# Editing a nanobody against a DUF3499 domain-containing protein

The starting design was a 120-residue nanobody whose three CDR loops all met the target, a DUF3499 domain-containing protein.

Target: MQTARLCSRQTCQREATVTLHYSYADSTALIDALSEFREPHAYDLCDEHAARLTAPKGWQVVYKVPVQDTTES

Starting nanobody: QVQLQESGGGLVQAGGSLRLSCAASGSTSSIRIMGWYRQAPGKQRELLASIDDYGGAIYADSVKDRFTISRDNAKNTVYLQINSLKPEDTAVYYCNSLGFDDLYRLLEYWGQGTQVTVSS

This is the structural model for those sequences.
Amino acid sequence: MQTARLCSRQTCQREATVTLHYSYADSTALIDALSEFREPHAYDLCDEHAARLTAPKGWQVVYKVPVQDTTES
Amino acid sequence: QVQLQESGGGLVQAGGSLRLSCAASGSTSSIRIMGWYRQAPGKQRELLASIDDYGGAIYADSVKDRFTISRDNAKNTVYLQINSLKPEDTAVYYCNSLGFDDLYRLLEYWGQGTQVTVSS
């Protein structure tokens, strides 16, 4: 286990709180609790980037856990 | 904006091999995952393989013992080695990318496709 995990967004230095999973098969960006194990196509995100995330046309964002946006703009 | 350009397609005899390439240009720092699809006439577009920027690869069961995806992050290029080709592999092969913009959007881009034709 890493002792600190950072948000995967470029230049973001915030601590990650959730993991984004890309699913090509379902065209779904799935937001779930921080993964215990490394998984393909998974990226850790902080509250801000997880809460405000928008998907491209044909994709959906699905939240399996609550995400609280603690940062505005 | 990301542009994807496929190459390496062509006519090949059954049993042969091709190496497809897809070069990304533009805002390439936004790219996280690159993948390959194909579409034969009258069929739905089919995911073949995808590879993320730290090397995680996923394959469709139908091709996993014949196709290999690889990626050169320094060149922003993804490759698909397609071996033991069969006539049913004839299709247009498309490159795809997924990633993040500078803010909050997930982004998806498609290439124009490269034709692979496998003769008996």
């Amino acid at each position: 286990m890493q002792t600190a995990r950072l948000c995967s967004r470029q230049t973001c230095q915030r601590e990650a709180t959730v993991t984004l999973h890309y699913s090509y098969a379902d065209s779904t960006a799935l937001i779930d609790a921080l993964s215990e194990f490394r998984e393909p196509h998974a990226y850790d995100l902080c509250d801000e980037h997880a809460a405000r995330l928008t998907a491209p046309k044909g994709w959906q964002v699905v939240y399996k856990v609550p995400v609280q946006d603690t940062t505005e703009s | 904006q990301v542009q994807l350009q496929e190459s390496g397609g062509g006519l090949v005899q059954a049993g042969g091999s091709l190496r497809l390439s897809c070069a990304a240009s533009g805002s390439t720092s936004s790219i996280r995952i690159m993948g390959w699809y194909r579409q034969a006439p009258g069929k739905q577009r089919e995911l073949l393989a995808s590879i993320d920027d730290y090397g995680g690869a996923i394959y469709a069961d139908s091709v996993k013992d014949r196709f290999t995806i690889s990626r050169d992050n320094a060149k922003n290029t993804v490759y698909l080695q397609i071996n033991s080709l069969k006539p049913e592999d004839t299709a247009v092969y498309y490159c795809n990318s997924l990633g993040f913009d500078d803010l909050y959007r997930l982004l998806e881009y498609w290439g124009q496709g490269t034709q692979v034709t496998v003769s008996s």

CDR1, CDR2 and nearby framework residues covered an aromatic patch formed by target Y22, Y24, H41 and Y43. CDR3 ran past target R9 and the helix bearing E48, H49 and R52, then paired with the backbone of T54 and reached W59.

All structures were modelled, and every statement about binding rests on a computed assessment of the interface, not a measurement. Numbering is sequential along each chain, without an antibody scheme. Edits were made to the nanobody, always on the baseline, the best design up to that point.

## 1. D101->H/R105->P

The D101->H/R105->P variant was predicted to bind less tightly than the baseline. In CDR3, H101 kept the backbone hydrogen bond to target R9 but lost aspartate's salt bridge. Beside the new proline, binder Y104 lost its backbone pairing with target T54. Either the missing charge or a constrained loop could have been responsible.

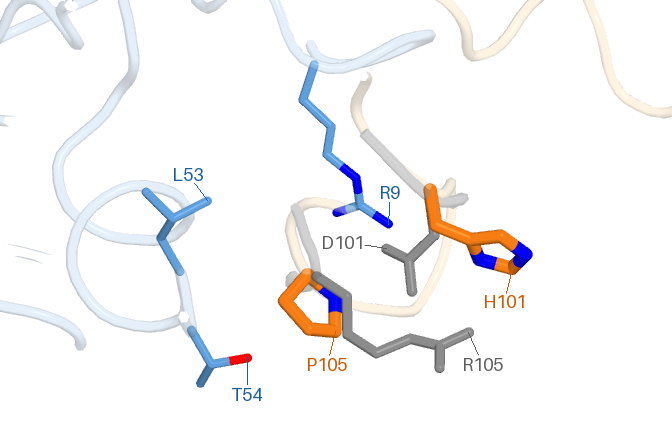
D101->H/R105->P near target R9, L53 and T54, with old side chains gray, new ones orange and target residues blue. Each close-up shows one of several predicted models, with close polar atoms joined by dashes; the text follows the consensus of the predictions, so the two can differ.

## 2. S29->T/F100->D

Against the target, S29->T/F100->D made for a better predicted binder. Binder F100 had rested against target R9, L20 and Y43; D100 traded the latter hydrophobic contacts for a salt bridge to R9. In CDR1, T29 lost the backbone hydrogen bond to target Q10. Charge pairing was the likelier benefit, although it was not isolated. Both edits entered the baseline.

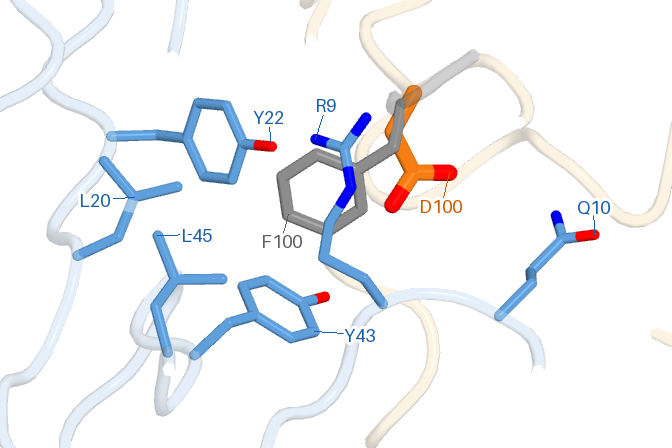
F100->D with target R9, L20 and Y43.

## 3. L103->D/L106->F

Binding was evaluated for L103->D/L106->F, and the pair was predicted to help. Binder L106 had contacted target Y22 and L53. The larger F106 also reached A29, T54, A55, P56 and W59, apparently filling a mostly hydrophobic hollow. D103 kept the backbone hydrogen bond to target R9 and placed another negative charge nearby. Either edit may have contributed, and both were carried forward.

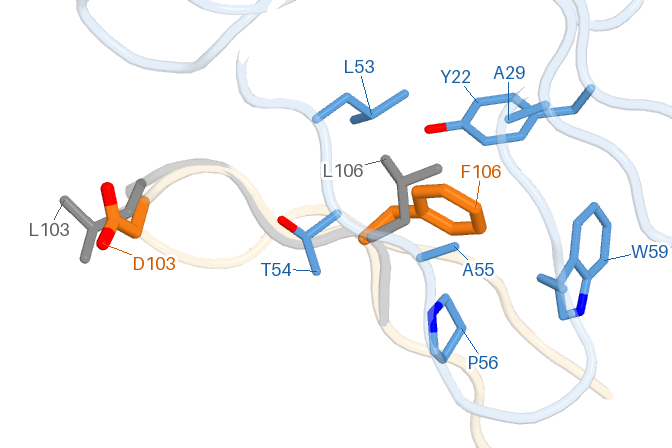
L103->D/L106->F, with target Y22, L53, P56 and W59.

## 4. N96->V/R105->Q

With N96->V/R105->Q included, the binder was expected to track the baseline closely. V96 stayed against target Y24 without asparagine's hydrogen bond, while Q105 gave up the backbone hydrogen bond to target R9 and most contact with T54. These CDR3 interactions appeared dispensable, and the baseline was retained.

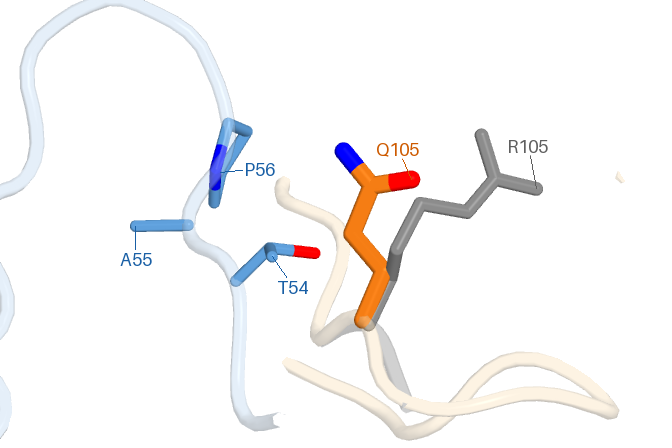
R105->Q beside target T54, A55 and P56.

## 5. I33->T/I51->T

For I33->T/I51->T, predicted affinity fell far below the baseline. In CDR1, T33 kept isoleucine's contacts with target Y22, Y24, H41 and Y43 and added a hydrogen bond to Y24. CDR2 position 51 only grazed target H41 before and after. The contacts did not explain the decline; a polar group among the rings or poorer packing within the nanobody might have.

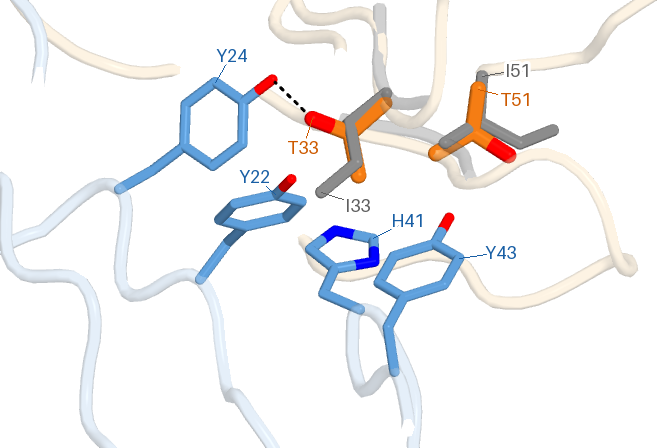
I33->T/I51->T with target Y22, Y24, H41 and Y43.

## 6. R32->K/S50->I

The R32->K/S50->I variant was expected to bind far less tightly than the baseline. In CDR1, K32 still reached the backbone of target S8 but lost its own backbone hydrogen bond to Y43. In CDR2, I50 lacked serine's hydroxyl for bonding to target H41, and the bond from binder D52 to the H41 side chain also disappeared. A disrupted polar network was a plausible cause.

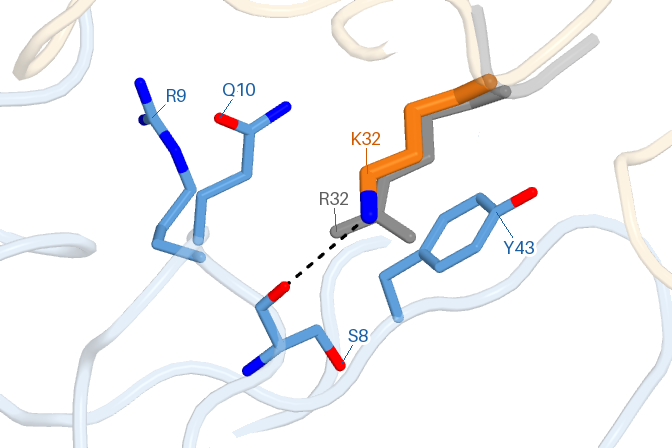
R32->K near target S8 and Y43.

## 7. D52->T/D53->P

D52->T/D53->P made for a far worse predicted binder, and the model could not place it reliably. The original CDR2 aspartates had formed hydrogen bonds, D52 with target H41 and D53 with Y43. Proline cannot supply that side-chain bond and may also have distorted the loop.

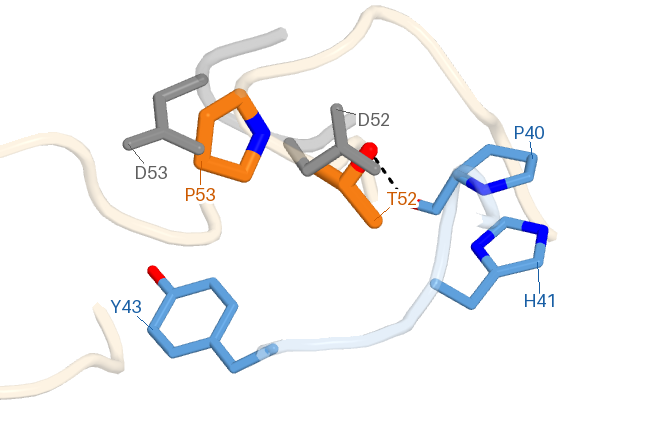
D52->T/D53->P beside target P40, H41 and Y43.

## 8. N96->R/F106->S

When evaluated, N96->R/F106->S hurt predicted binding severely. S106 hydrogen-bonded to target Y22 but abandoned most of the hollow that phenylalanine had filled, and binder D101 lost hold of target R9. R96 lost the hydrogen bond to target Y24, a loss tolerated in design 4. The vacated hollow or arginine's bulk and charge therefore seemed likelier causes.

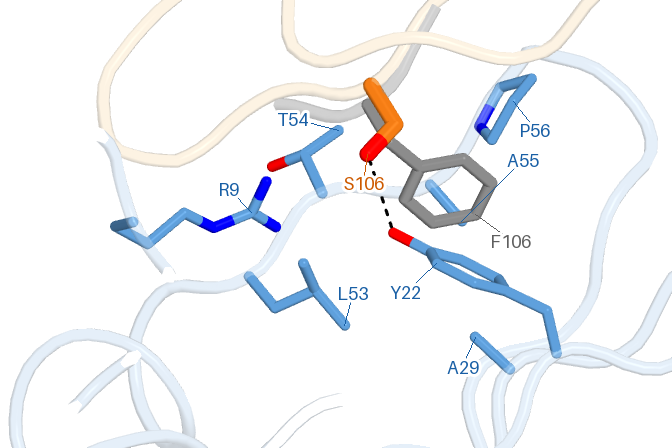
F106->S with target R9, Y22, L53 and P56.

## 9. D53->R/L98->V

With D53->R/L98->V in place, the binder was predicted to underperform the baseline by a wide margin. R53 bonded to target Y43 through its backbone instead of its side chain, and binder I33 lost contact with that ring. V98, though shorter than leucine, still met target Y22, Y24 and W59. The charge reversal or a looser CDR3 fit could have accounted for the drop.

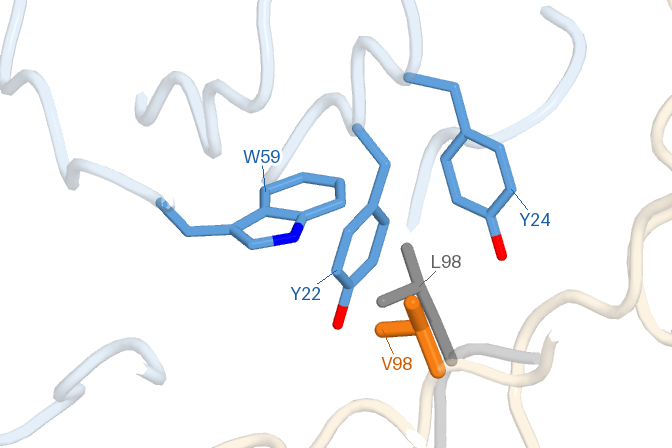
L98->V against target Y22, Y24 and W59.

## 10. R32->F/R105->P

Relative to the baseline, R32->F/R105->P lowered computed affinity sharply. F32 lay against target R9, Y22 and Y43 but could not reproduce arginine's hydrogen bond to the S8 backbone. P105 lost its backbone bond to target R9, and binder D101 disengaged from R9 too. The added aromatic contact apparently did not offset these polar losses.

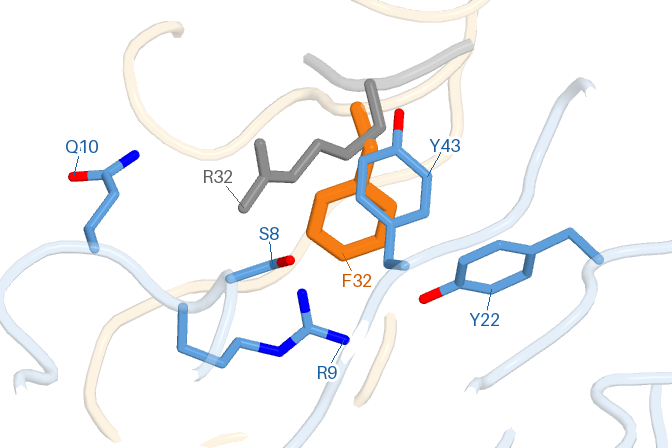
R32->F with target S8, R9, Y22 and Y43.

## 11. D52->E/L107->R

The D52->E/L107->R variant was predicted to bind much more weakly than the baseline, and its placement was uncertain. Binder L107 had only brushed target P56, whereas D52 had bonded to the backbone and side chain of H41. Glutamate preserves the charge but may have been too long, although an effect of R107 could not be excluded.

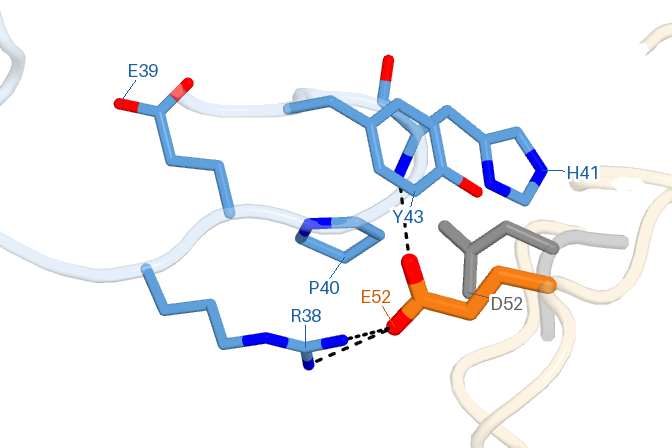
D52->E near target P40, H41 and Y43.

## 12. I33->K/G35->S

Against the target, I33->K/G35->S gave a far poorer predicted binder, with no dependable binding geometry. Lysine probably introduced an unpaired charge into the aromatic patch that binder I33 had covered. Serine added a side chain where binder G35 had just skimmed target Y24, which may have caused crowding.

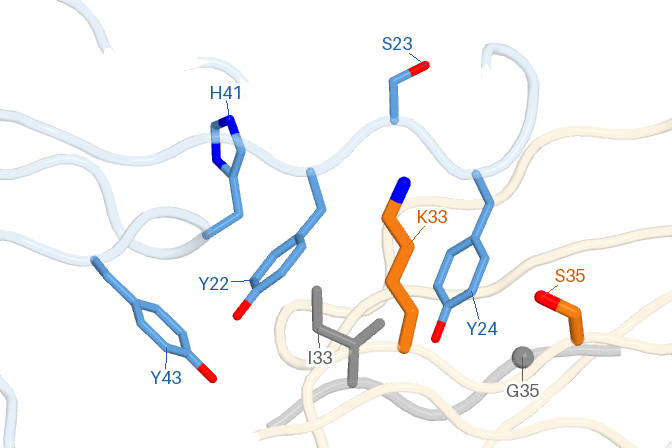
I33->K/G35->S with target Y22, Y24, H41 and Y43.

## 13. D52->F/Y54->D

Binding was modelled for D52->F/Y54->D, which impaired it greatly and left the complex ill defined. F52 removed the carboxylate that had bonded to target H41, and D54 removed the ring that had leaned on target Y43. Exchanging acidic and aromatic character between these CDR2 positions likely mismatched both partners.

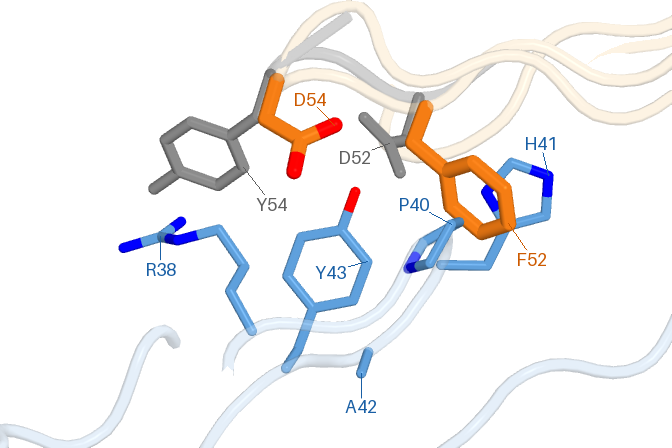
D52->F/Y54->D laid onto the baseline's pose, near target H41 and Y43.

## 14. I33->V/L107->I

A binder carrying I33->V/L107->I was expected to roughly match the baseline. V33 retained target Y24 and H41 but no longer reached Y22 or Y43, and I107 lost a marginal contact with target P56. Position 33 thus seemed to tolerate a smaller side chain that remained nonpolar. The edits were not adopted.

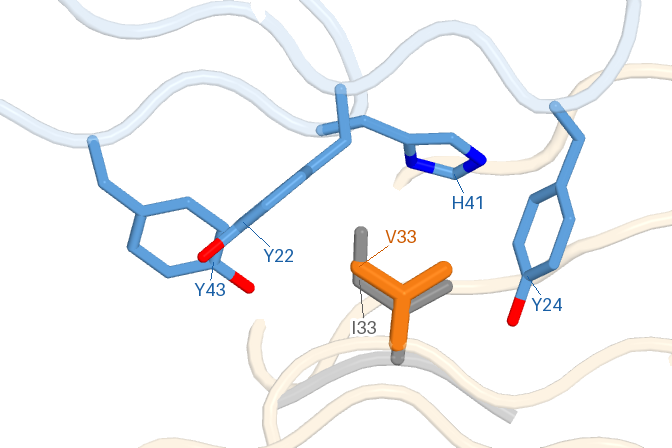
I33->V among target Y22, Y24, H41 and Y43.

## 15. D52->S/R105->H

D52->S/R105->H lowered predicted affinity relative to the baseline. S52 lost aspartate's hydrogen bonds to target H41, while binder Y54 gained bonds to the target backbone there. H105 kept the backbone bond to target R9 and added a hydrogen bond to T54. Position 52 was the likelier cause, since every design that replaced this aspartate had fared worse.

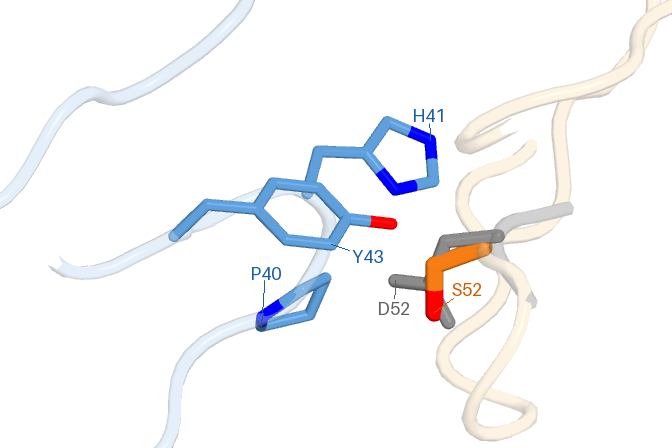
D52->S beside target P40, H41 and Y43.

## 16. S50->G/I51->L

The S50->G/I51->L variant was computed to bind far less tightly than the baseline. G50 lost serine's hydrogen bond to target H41 and nearly all contact with Y24, while L51 remained peripheral. As in design 6, binder D52 lost its bond to the H41 side chain and framework Y37 left target Y24. This suggested that S50 organized its neighbors, although neither design isolated it.

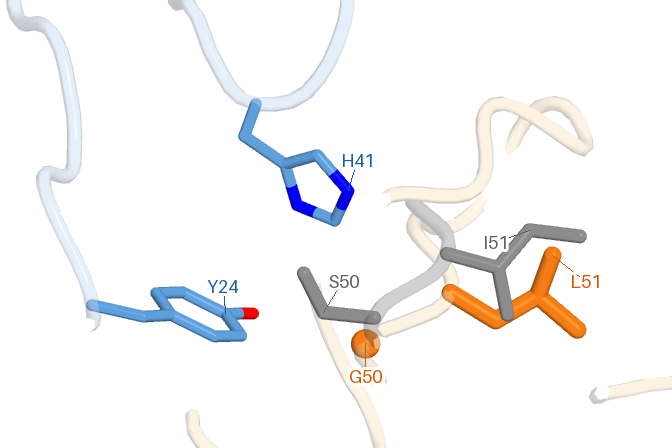
S50->G/I51->L with target Y24 and H41.

## 17. R32->K/F106->E

R32->K/F106->E made for a much worse binder in the prediction. E106 formed a salt bridge with target R9 and a hydrogen bond to Y22 but lost A29, A55 and W59, while binder D101 lost its own bridge to R9. K32 no longer bonded to the target S8 backbone. The acid appeared to suit the hollow poorly, though lysine may have shared the cost.

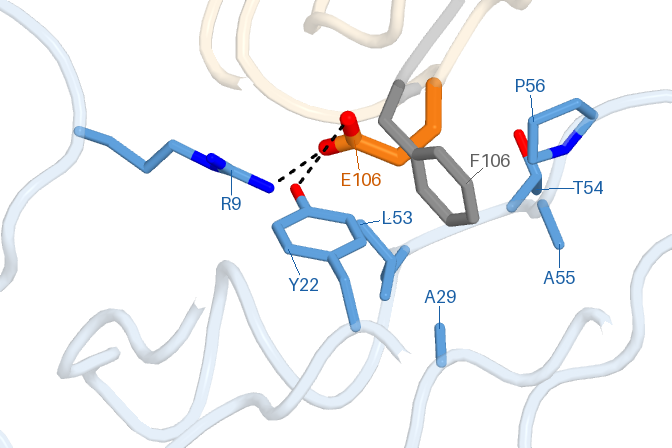
F106->E with target R9, Y22, L53 and P56.

## 18. I33->L/R105->T

Binding was evaluated for I33->L/R105->T, which was predicted neither to help nor to hurt. L33 preserved isoleucine's aromatic contacts, and T105 kept the backbone bond to target R9 but lost contact with T54. Binder D101 released R9, perhaps tolerably because D100 still supplied a salt bridge. The baseline stood.

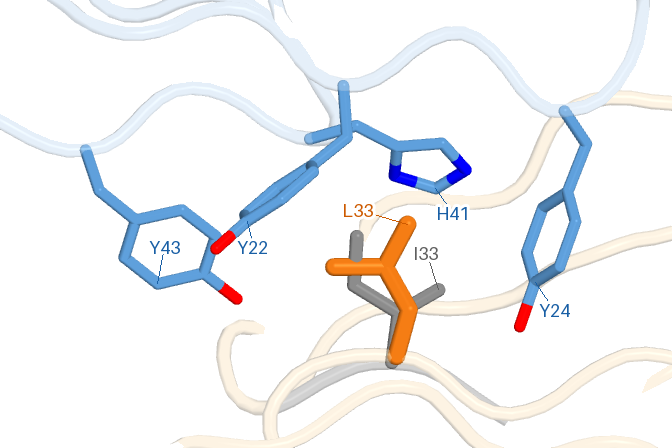
I33->L against target Y22, Y24, H41 and Y43.

## Final design and target preferences

Design 3 was the best overall. It carried S29->T/F100->D/L103->D/L106->F, was predicted to bind better than the start, and had a confidently modelled interface.

Final nanobody: QVQLQESGGGLVQAGGSLRLSCAASGSTTSIRIMGWYRQAPGKQRELLASIDDYGGAIYADSVKDRFTISRDNAKNTVYLQINSLKPEDTAVYYCNSLGDDDDYRFLEYWGQGTQVTVSS

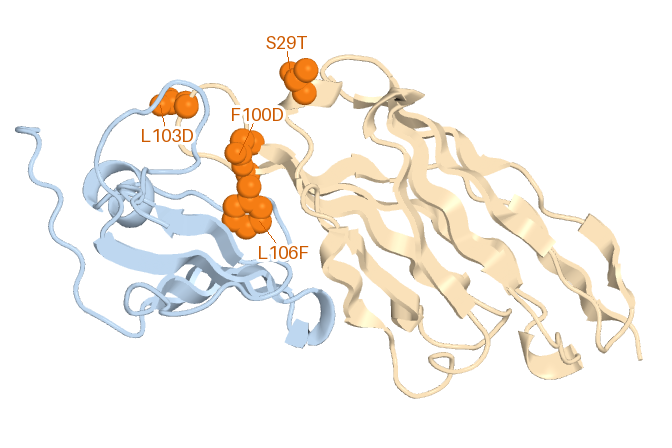
The final complex, with the target pale blue, the binder pale orange and side chains that differ from the start as orange spheres.

Because edits came in pairs, preferences at single positions remained inferences. The predictions favored acidic CDR3 residues around target R9, notably at binder positions 100 and 101, and a large aromatic residue at 106 in the hollow lined by target Y22, L53, P56 and W59. On the aromatic patch, they favored isoleucine, leucine or valine at binder position 33, with L98 alongside. They also favored retaining binder S50 and D52 at target H41, D53 and Y54 at Y43, and R32 at the S8 backbone. Binder Y104, which met the target helix, was never varied.

Some substitutions at binder positions 96, 105 and 107 were tolerated. The predictions argued against polar or charged residues at 33 and 106, proline at 53 or 105, and replacing R32, S50 or D52, even with a close chemical relative.